Designing a minibinder against a DUF2017 domain-containing protein

The target is a DUF2017 domain-containing protein from a Verrucomicrobiales bacterium.

Target sequence: MRFLKNEDSWSLDALTPAEWQLIEELPGIAAGEGFRPASRERLFPSPFDTSTLADEDTLSHVDDWEEFVKPDLESTFSQSRDIVKEDLSGVRNLSPEEMPEIDAFEWLGENLELKRVDVPVEHTEPWYSVLNQARLLMNEEYGLADAEDRAIAQSEGIHSIDQDRVLLLAQYELYSVLQSILIESIMDL

Starting binder sequence: LSILYDSNGSSRFRRYLIVYGVSEYLEENGIITEEDFDEIMDEADEYMDENPESDLKEVLKIIKRFL

Predicted structure:
């Protein structure tokens, strides 16, 4: 994958099959599809403590949050996911003239189609939000933010980690890199 | 037009992911066998363990030997 910046847009260019699969999965992950109910609640943390015997004022504030605030957050997050889904629906294969000058892809290009997604710059905040939702859910479900697995891979090798967890770590890192590029280089125009 | 990021300098996890996805695609399309897929992944894993500073291009060359 290459991240390309233009004046009015940015692009996820030369997506390999696995990179495209992870980008295609992004809005579903951000929606909490396949996650436990407790992990999905991470997106909508109540500002009120209900772990103690709650008084009538605390219970009233929890009800107001659930009635007036939480539905607006859910709607905003859903709209952001819909914008990302729309952009992903525009995915295309690279033409031979668009293929990157990378020796590894030159001989793969006869056997492999690389993909491209073009995103208008006005869709940047929705993409940042969706990447953030996905990362929060993945970290709550799987604990992917901790450096322990990365330290084990450095000292003992990638084979010392379960393959499914290696793929989850790769996915979390891809979303983290994309989010960092958006905040550091696109949103500071 | 500027290039802000390139996966060639990616982490071991993302290099593993890319090699896995390319090899799976080639196997699903009948370009390599299931045995070729397994051998590619074993060699890629060993190569990245012995060469932790290797880039994506070096790891992808493993696949070329099976084409």
């Amino acid at each position: 994958m290459r991240f390309l910046k233009n004046e009015d847009s940015w692009s996820l260019d030369a997506l390999t099959p696995a990179e495209w699969q992870l980008i295609e999965e992004l809005p579903g992950i951000a929606a909490g599809e396949g996650f436990r109910p407790a992990s999905r609640e991470r997106l909508f943390p109540s500002p009120f403590d209900t772990s103690t015997l709650a008084d009538e004022d605390t219970l009233s504030h929890v009800d107001d949050w659930e009635e007036f605030v939480k539905p607006d957050l859910e709607s905003t997050f859903s709209q952001s996911r819909d914008i990302v889904k729309e952009d992903l629906s525009g995915v295309r294969n690279l033409s031979p003239e668009e293929m990157p000058e990378i020796d590894a892809f030159e001989w793969l290009g006869e056997n492999l189609e690389l993909k491209r997604v073009d995103v208008p710059v006005e869709h940047t905040e929705p993409w940042y939000s969706v990447l953030n939702q996905a990362r929060l859910l993945m970290n709550e479900e799987y604990g992917l933010a901790d450096a322990e697995d990365r330290a084990i891979a450095q000292s003992e090798g990638i084979h010392s980690i379960d393959q499914d967890r290696v793929l989850l770590l790769a996915q979390y890192e891809l979303y983290s890199v994309l989010q960092s590029i958006l905040i550091e280089s696109i949103m500071d125009l | 037009l500027s290039i802000l990021y390139d996966s060639n300098g990616s982490s071991r996890f993302r290099r593993y992911l890319i090699v896995y996805g390319v090899s799976e695609y080639l196997e699903e399309n009948g370009i390599i066998t299931e045995e070729d897929f397994d051998e590619i992944m074993d060699e890629a894993d060993e190569y990245m363990d012995e060469n932790p500073e290797s880039d994506l291009k070096e790891v992808l060359k493993i696949i070329k030997r099976f084409l």

All structures and changes in binding described here are computed, and none has been checked by measurement.

Swapping in I3V and L17F is predicted to leave a weaker binder than the starting design, which remains the incumbent. V3 keeps isoleucine's strand contacts with target R2 and L4. On the first helix, F17 still rests against target A18, L22 and A170 and adds L167. Nearby, binder I18 loses target T16 and binder V22 trades target L108 for T16, so the ring may disturb the helix's seating.

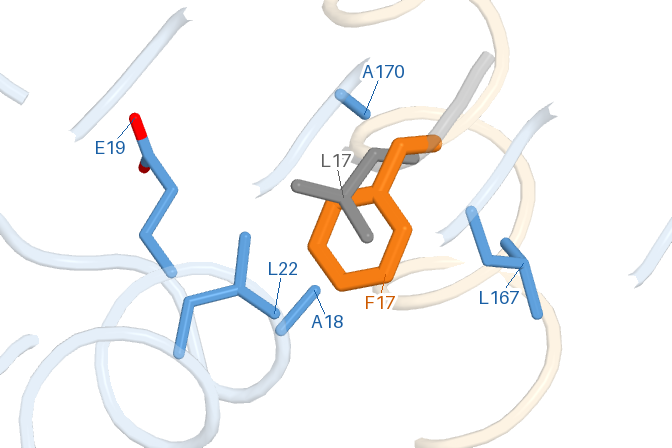
L17F beside target A18, L22, L167 and A170, with the old side chain in gray, the new one in orange and target residues in blue. Dashes in these pictures mark polar contacts in a single prediction; the text goes by what most predictions agree on, which may be fewer bonds.

With S2R, I3V and R12M, predicted affinity rises, and this variant becomes the incumbent. Binder position 2 keeps its backbone hydrogen bond to target K5, while V3 touches only target L4. On the first helix, M12 gives up arginine's hydrogen bond to the backbone of target A153 but stays against I158. Methionine may suit that nonpolar neighbor, though the contacts show no obvious gain.

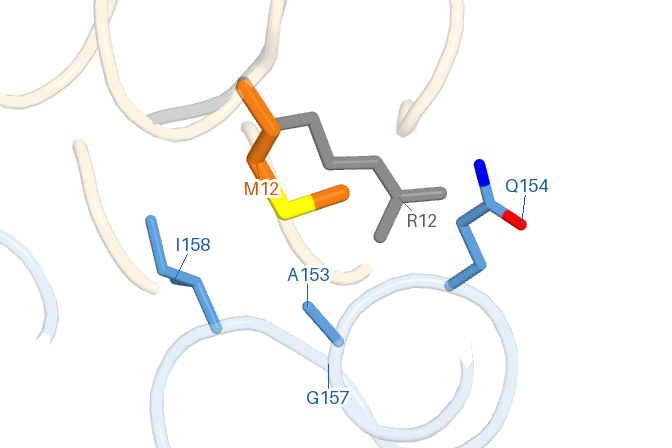
R12M near target A153, Q154 and I158.

Following Y20W and L26F, both in the first helix, modelled binding is essentially unaltered. Y20 only grazes target Q163, whereas W20 leans on A18. F26 keeps leucine's contact with target N111 and adds L112. The extra bulk brings no evident benefit, and the incumbent stays.

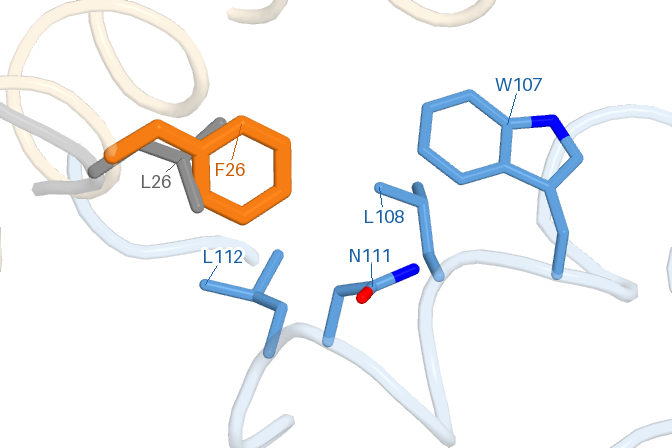
L26F near target N111 and L112.

S7F, I31S and K64L yield a binder expected to grip far less firmly than the incumbent. S7, in the loop after the binder's strand, hydrogen bonds to target E19 and the backbone of M1. Phenylalanine loses those side-chain bonds and lies against target M1, R2, V177 and I181, while binder L4 and Y5 lose contacts, suggesting that it crowds the strand. S31 also lets go of target N111, and L64 stays on W107. None is kept.

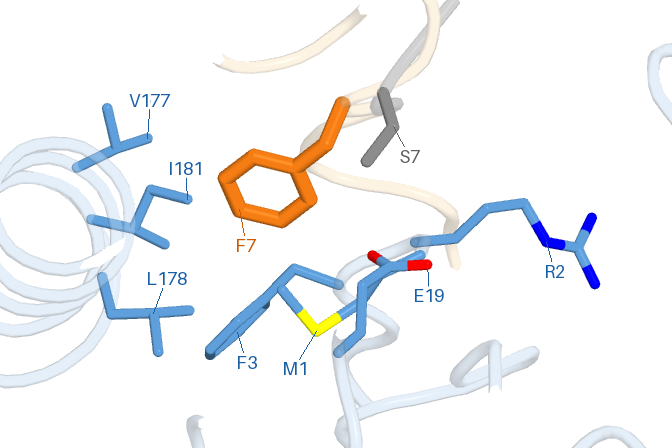
S7F among target M1, R2, E19, V177 and I181.

Introducing L17F and L26F should weaken binding, so the incumbent stands. F17 adds target E19 and L167, and F26 adds W107 and L112, but binder Y16 loses target L167 and binder I18 loses T16. Since L26F also appears in a neutral variant, suspicion leans toward F17 or the pairing.

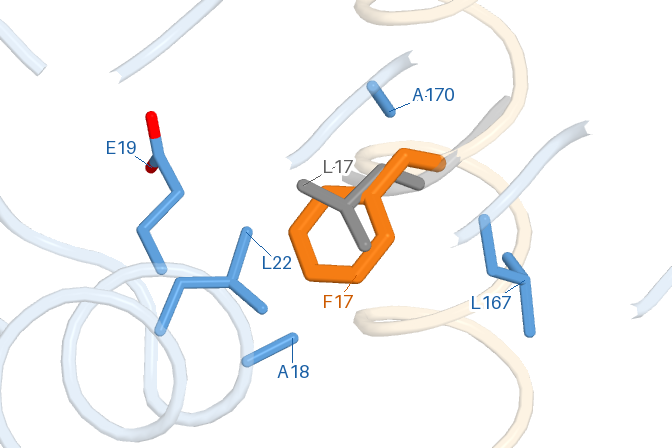
L17F beside target A18, E19, L22, L167 and A170.

The F13L, L56F and L67S variant's predicted affinity sinks far below the incumbent's, and it is dropped. On the first helix, F13 lies among target R150, A153, I161, L169 and A170. Leucine keeps the last two and picks up E173, probably leaving this largely nonpolar pocket underfilled. On the third helix, F56 meets target F105 more fully, but the terminal S67 nearly loses W107, another possible cost.

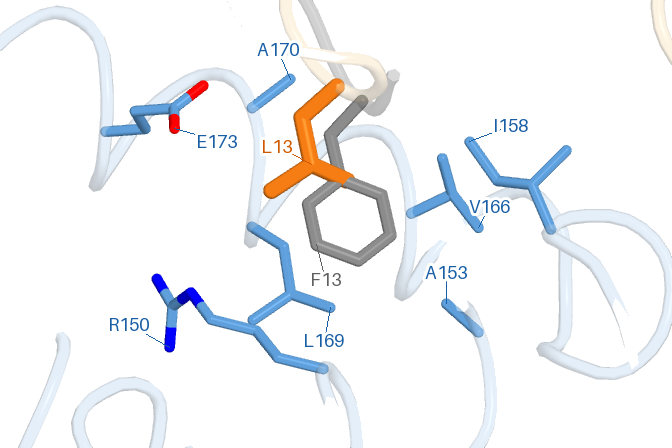
F13L among target R150, A153, L169, A170 and E173.

After L1S and R14L, computed binding is enhanced, making this the new incumbent. The terminal S1 only brushes target L4, where leucine made fuller contact. On the first helix, L14 gives up arginine's salt bridge to target E19 and its contact with A170, while staying against E173 and L174. A compact nonpolar side chain may be cheaper to bury here than a charged one, although the two mutations are not tested apart.

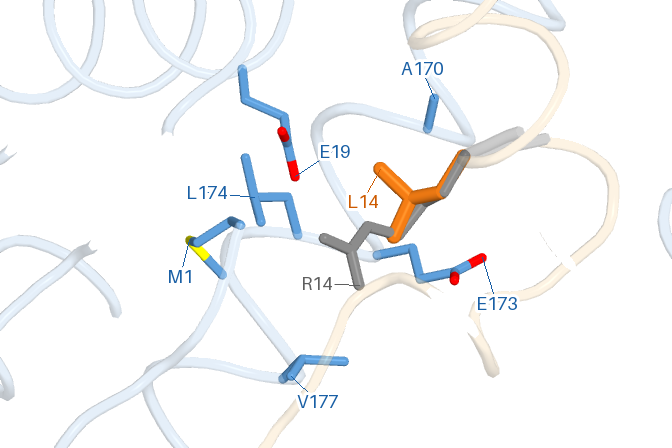
R14L near target E19, A170, E173 and L174.

S7F with L67D gives a binder predicted to hold the target much more loosely, and both are discarded. F7 again trades serine's side-chain hydrogen bonds for nonpolar contacts, now including target L174 and L178. Again binder L4 loses target I181 and binder Y5 loses M1. D67 hydrogen bonds to target W107 in place of leucine's nonpolar contact, which may add to the damage.

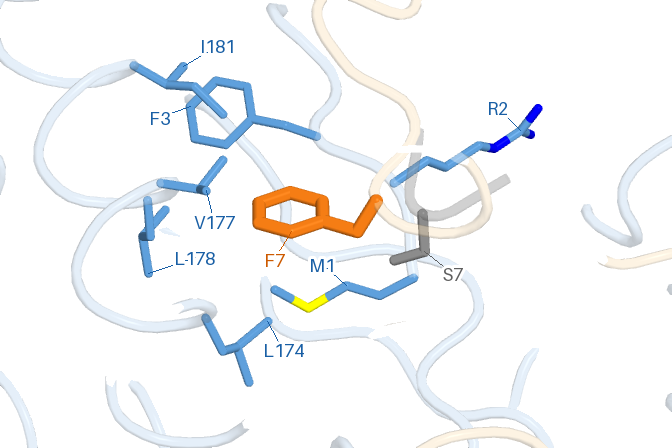
S7F among target M1, L174, V177, L178 and I181.

Swapping in I18K and Y25N, both on the first helix, is expected to leave a weaker binder. K18 forms a salt bridge with target E19 and a hydrogen bond to the backbone of A14, but leaves T16. N25 stays against target P17 and L112 and bonds to the backbone of E113. Meanwhile binder S7 loses its bond to target E19, perhaps because lysine competes for that carboxylate. The incumbent stays.

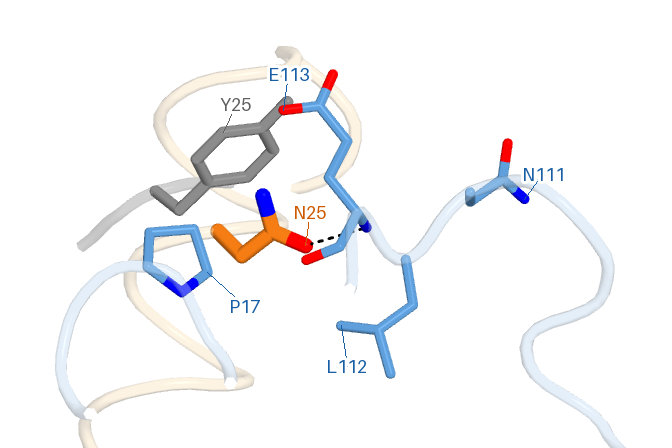
Y25N near target P17, L112 and E113.

With L17F and D49K, affinity is predicted to stay about level, and neither is kept. F17 once more adds target L167. On the second helix, D49 touches target G157 and hydrogen bonds to H159 and the backbone of I158, whereas lysine only rests against E156. Binder D45 picks up a bond to that same backbone, which may compensate.

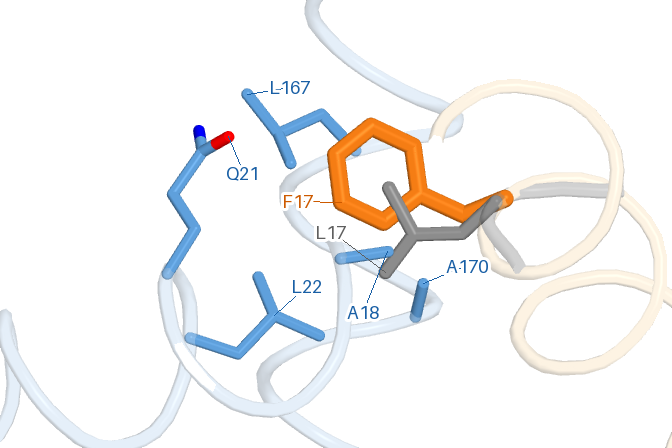
L17F beside target A18, L22, L167 and A170.

Following D49A, K57A and L67F, modelled binding is about the same, leaving the incumbent in place. A49 cannot make aspartate's hydrogen bonds, but binder D45 steps in again, bonding to the backbone of target I158 and H159. On the third helix, A57 largely withdraws from target A104. F67 keeps target W107 and adds L108, so an aromatic terminus appears tolerated.

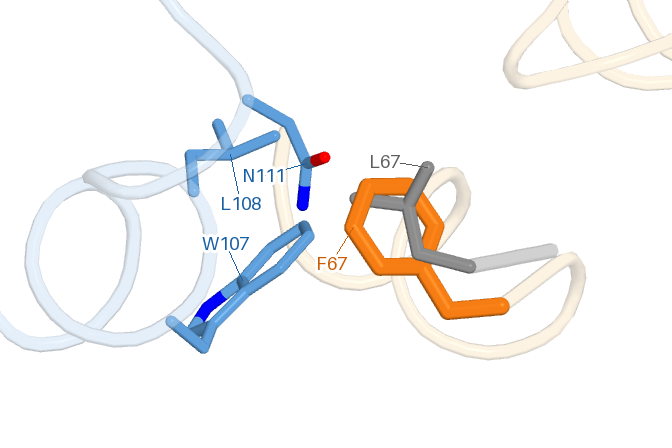
L67F beside target W107 and L108.

L4F and S7L yield a binder whose predicted grip is far weaker, and they are not carried forward. Binder L4 pairs with the backbone of target F3 and lies against F3, K5 and I181. Phenylalanine loses all of this and touches target R2 and L4 instead. L7, like F7 earlier, replaces serine's side-chain hydrogen bonds with contacts to target V177 and I181. Either mutation could unsettle the strand pairing.

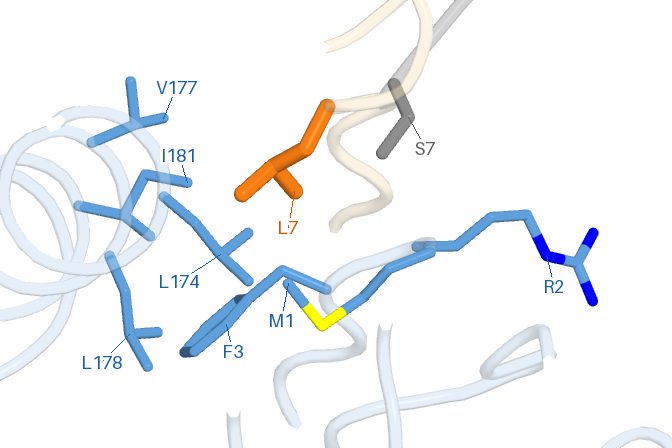
S7L among target M1, R2, V177 and I181.

Putting in Y5L, F13W and D49E should leave a much weaker binder, so the incumbent holds. L5 keeps its backbone bond to target F3 and its contact with I181, but loses tyrosine's reach to M1 and V177. W13 occupies much the same pocket as phenylalanine, exchanging target I158 for V166. E49 loses aspartate's hydrogen bonds. Because neutral variants lose those too, positions 5 and 13 are the likelier causes.

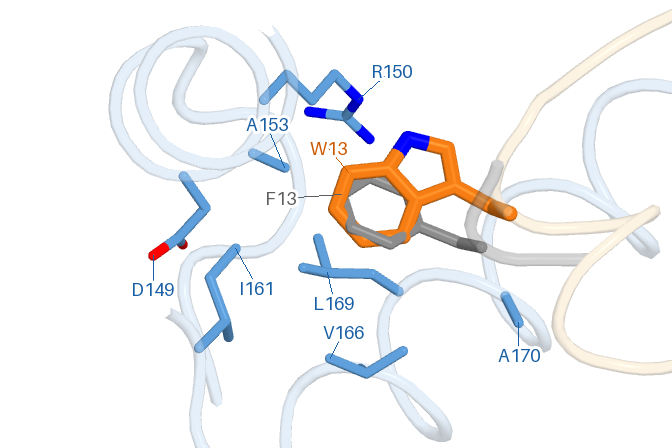
F13W among target R150, A153, I161, V166, L169 and A170.

The R2E, L17F and Y25V variant's computed affinity stays roughly level, and the incumbent is retained. Binder E2 keeps the backbone bond to target K5, which needs no particular charge. F17 exchanges target A170 for L167, and V25 still touches target P17 and L112, suggesting that tyrosine's ring is dispensable there.

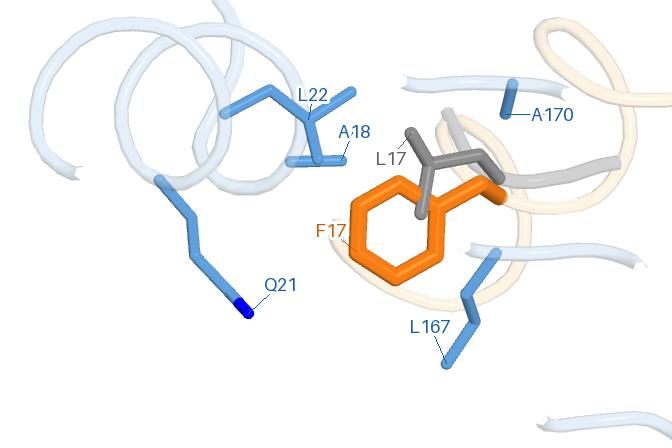
L17F beside target A18, L22, L167 and A170.

Following S10A and K57R, predicted binding is enhanced, and both are kept. Loop position 10 only grazes target E173 with either side chain. R57 retains lysine's contact with target A104 and extends to I102, which may anchor the third helix better. Elsewhere, binder F13 gains target D149 and binder L17 gains L167, while binder M12 and D49 lose contacts around target I158. Neither mutation can be credited alone.

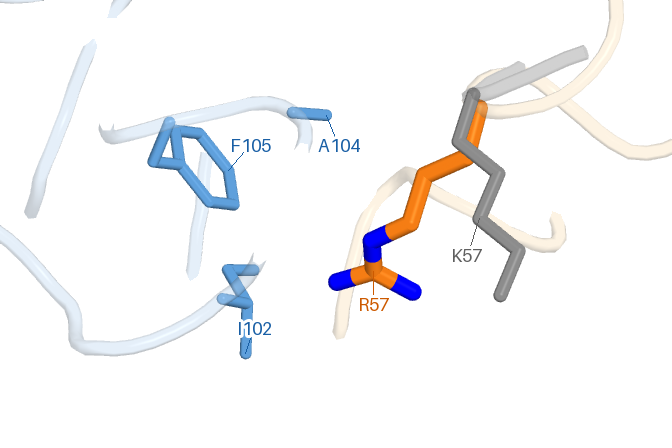
K57R near target I102 and A104.

This last variant is the best overall, predicted to bind far better than the start, with a confidently modelled interface. It carries L1S, S2R, I3V, S10A, R12M, R14L and K57R.

Final binder sequence: SRVLYDSNGASMFLRYLIVYGVSEYLEENGIITEEDFDEIMDEADEYMDENPESDLREVLKIIKRFL

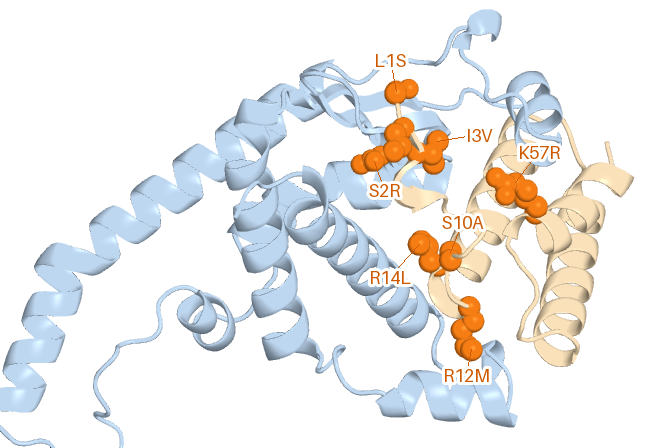
The final complex, with the target in pale blue, the binder in pale orange and side chains that differ from the start as orange spheres.

The predictions favor a binder strand paired with the target's first strand, with binder L4 and Y5 covering target I181 and Y5 also reaching M1 and V177. Just beyond it they favor small, polar S7, bonded to target M1 and E19. Every variant with a bulky nonpolar residue there is predicted to bind far more weakly, though always alongside other mutations.

On the first helix, they favor phenylalanine at 13, in the pocket lined by target A153, I161, L169 and A170, over leucine or tryptophan. Nonpolar M12 and L14 belong to improved variants, and I18 lies against target T16 and E19, where lysine is best avoided. Leucine suffices at 17, since no variant with phenylalanine there comes out ahead.

On the third helix, they favor R57 against target I102 and A104, with binder L60, I63, K64 and L67 gathered around target W107. Position 67 appears to accept leucine or phenylalanine, while serine and aspartate occur only in much poorer variants. Binder positions 2 and 49 look more forgiving. Across this interface, adding bulk or a salt bridge is no assurance of better predicted binding, especially when neighboring residues lose their hold.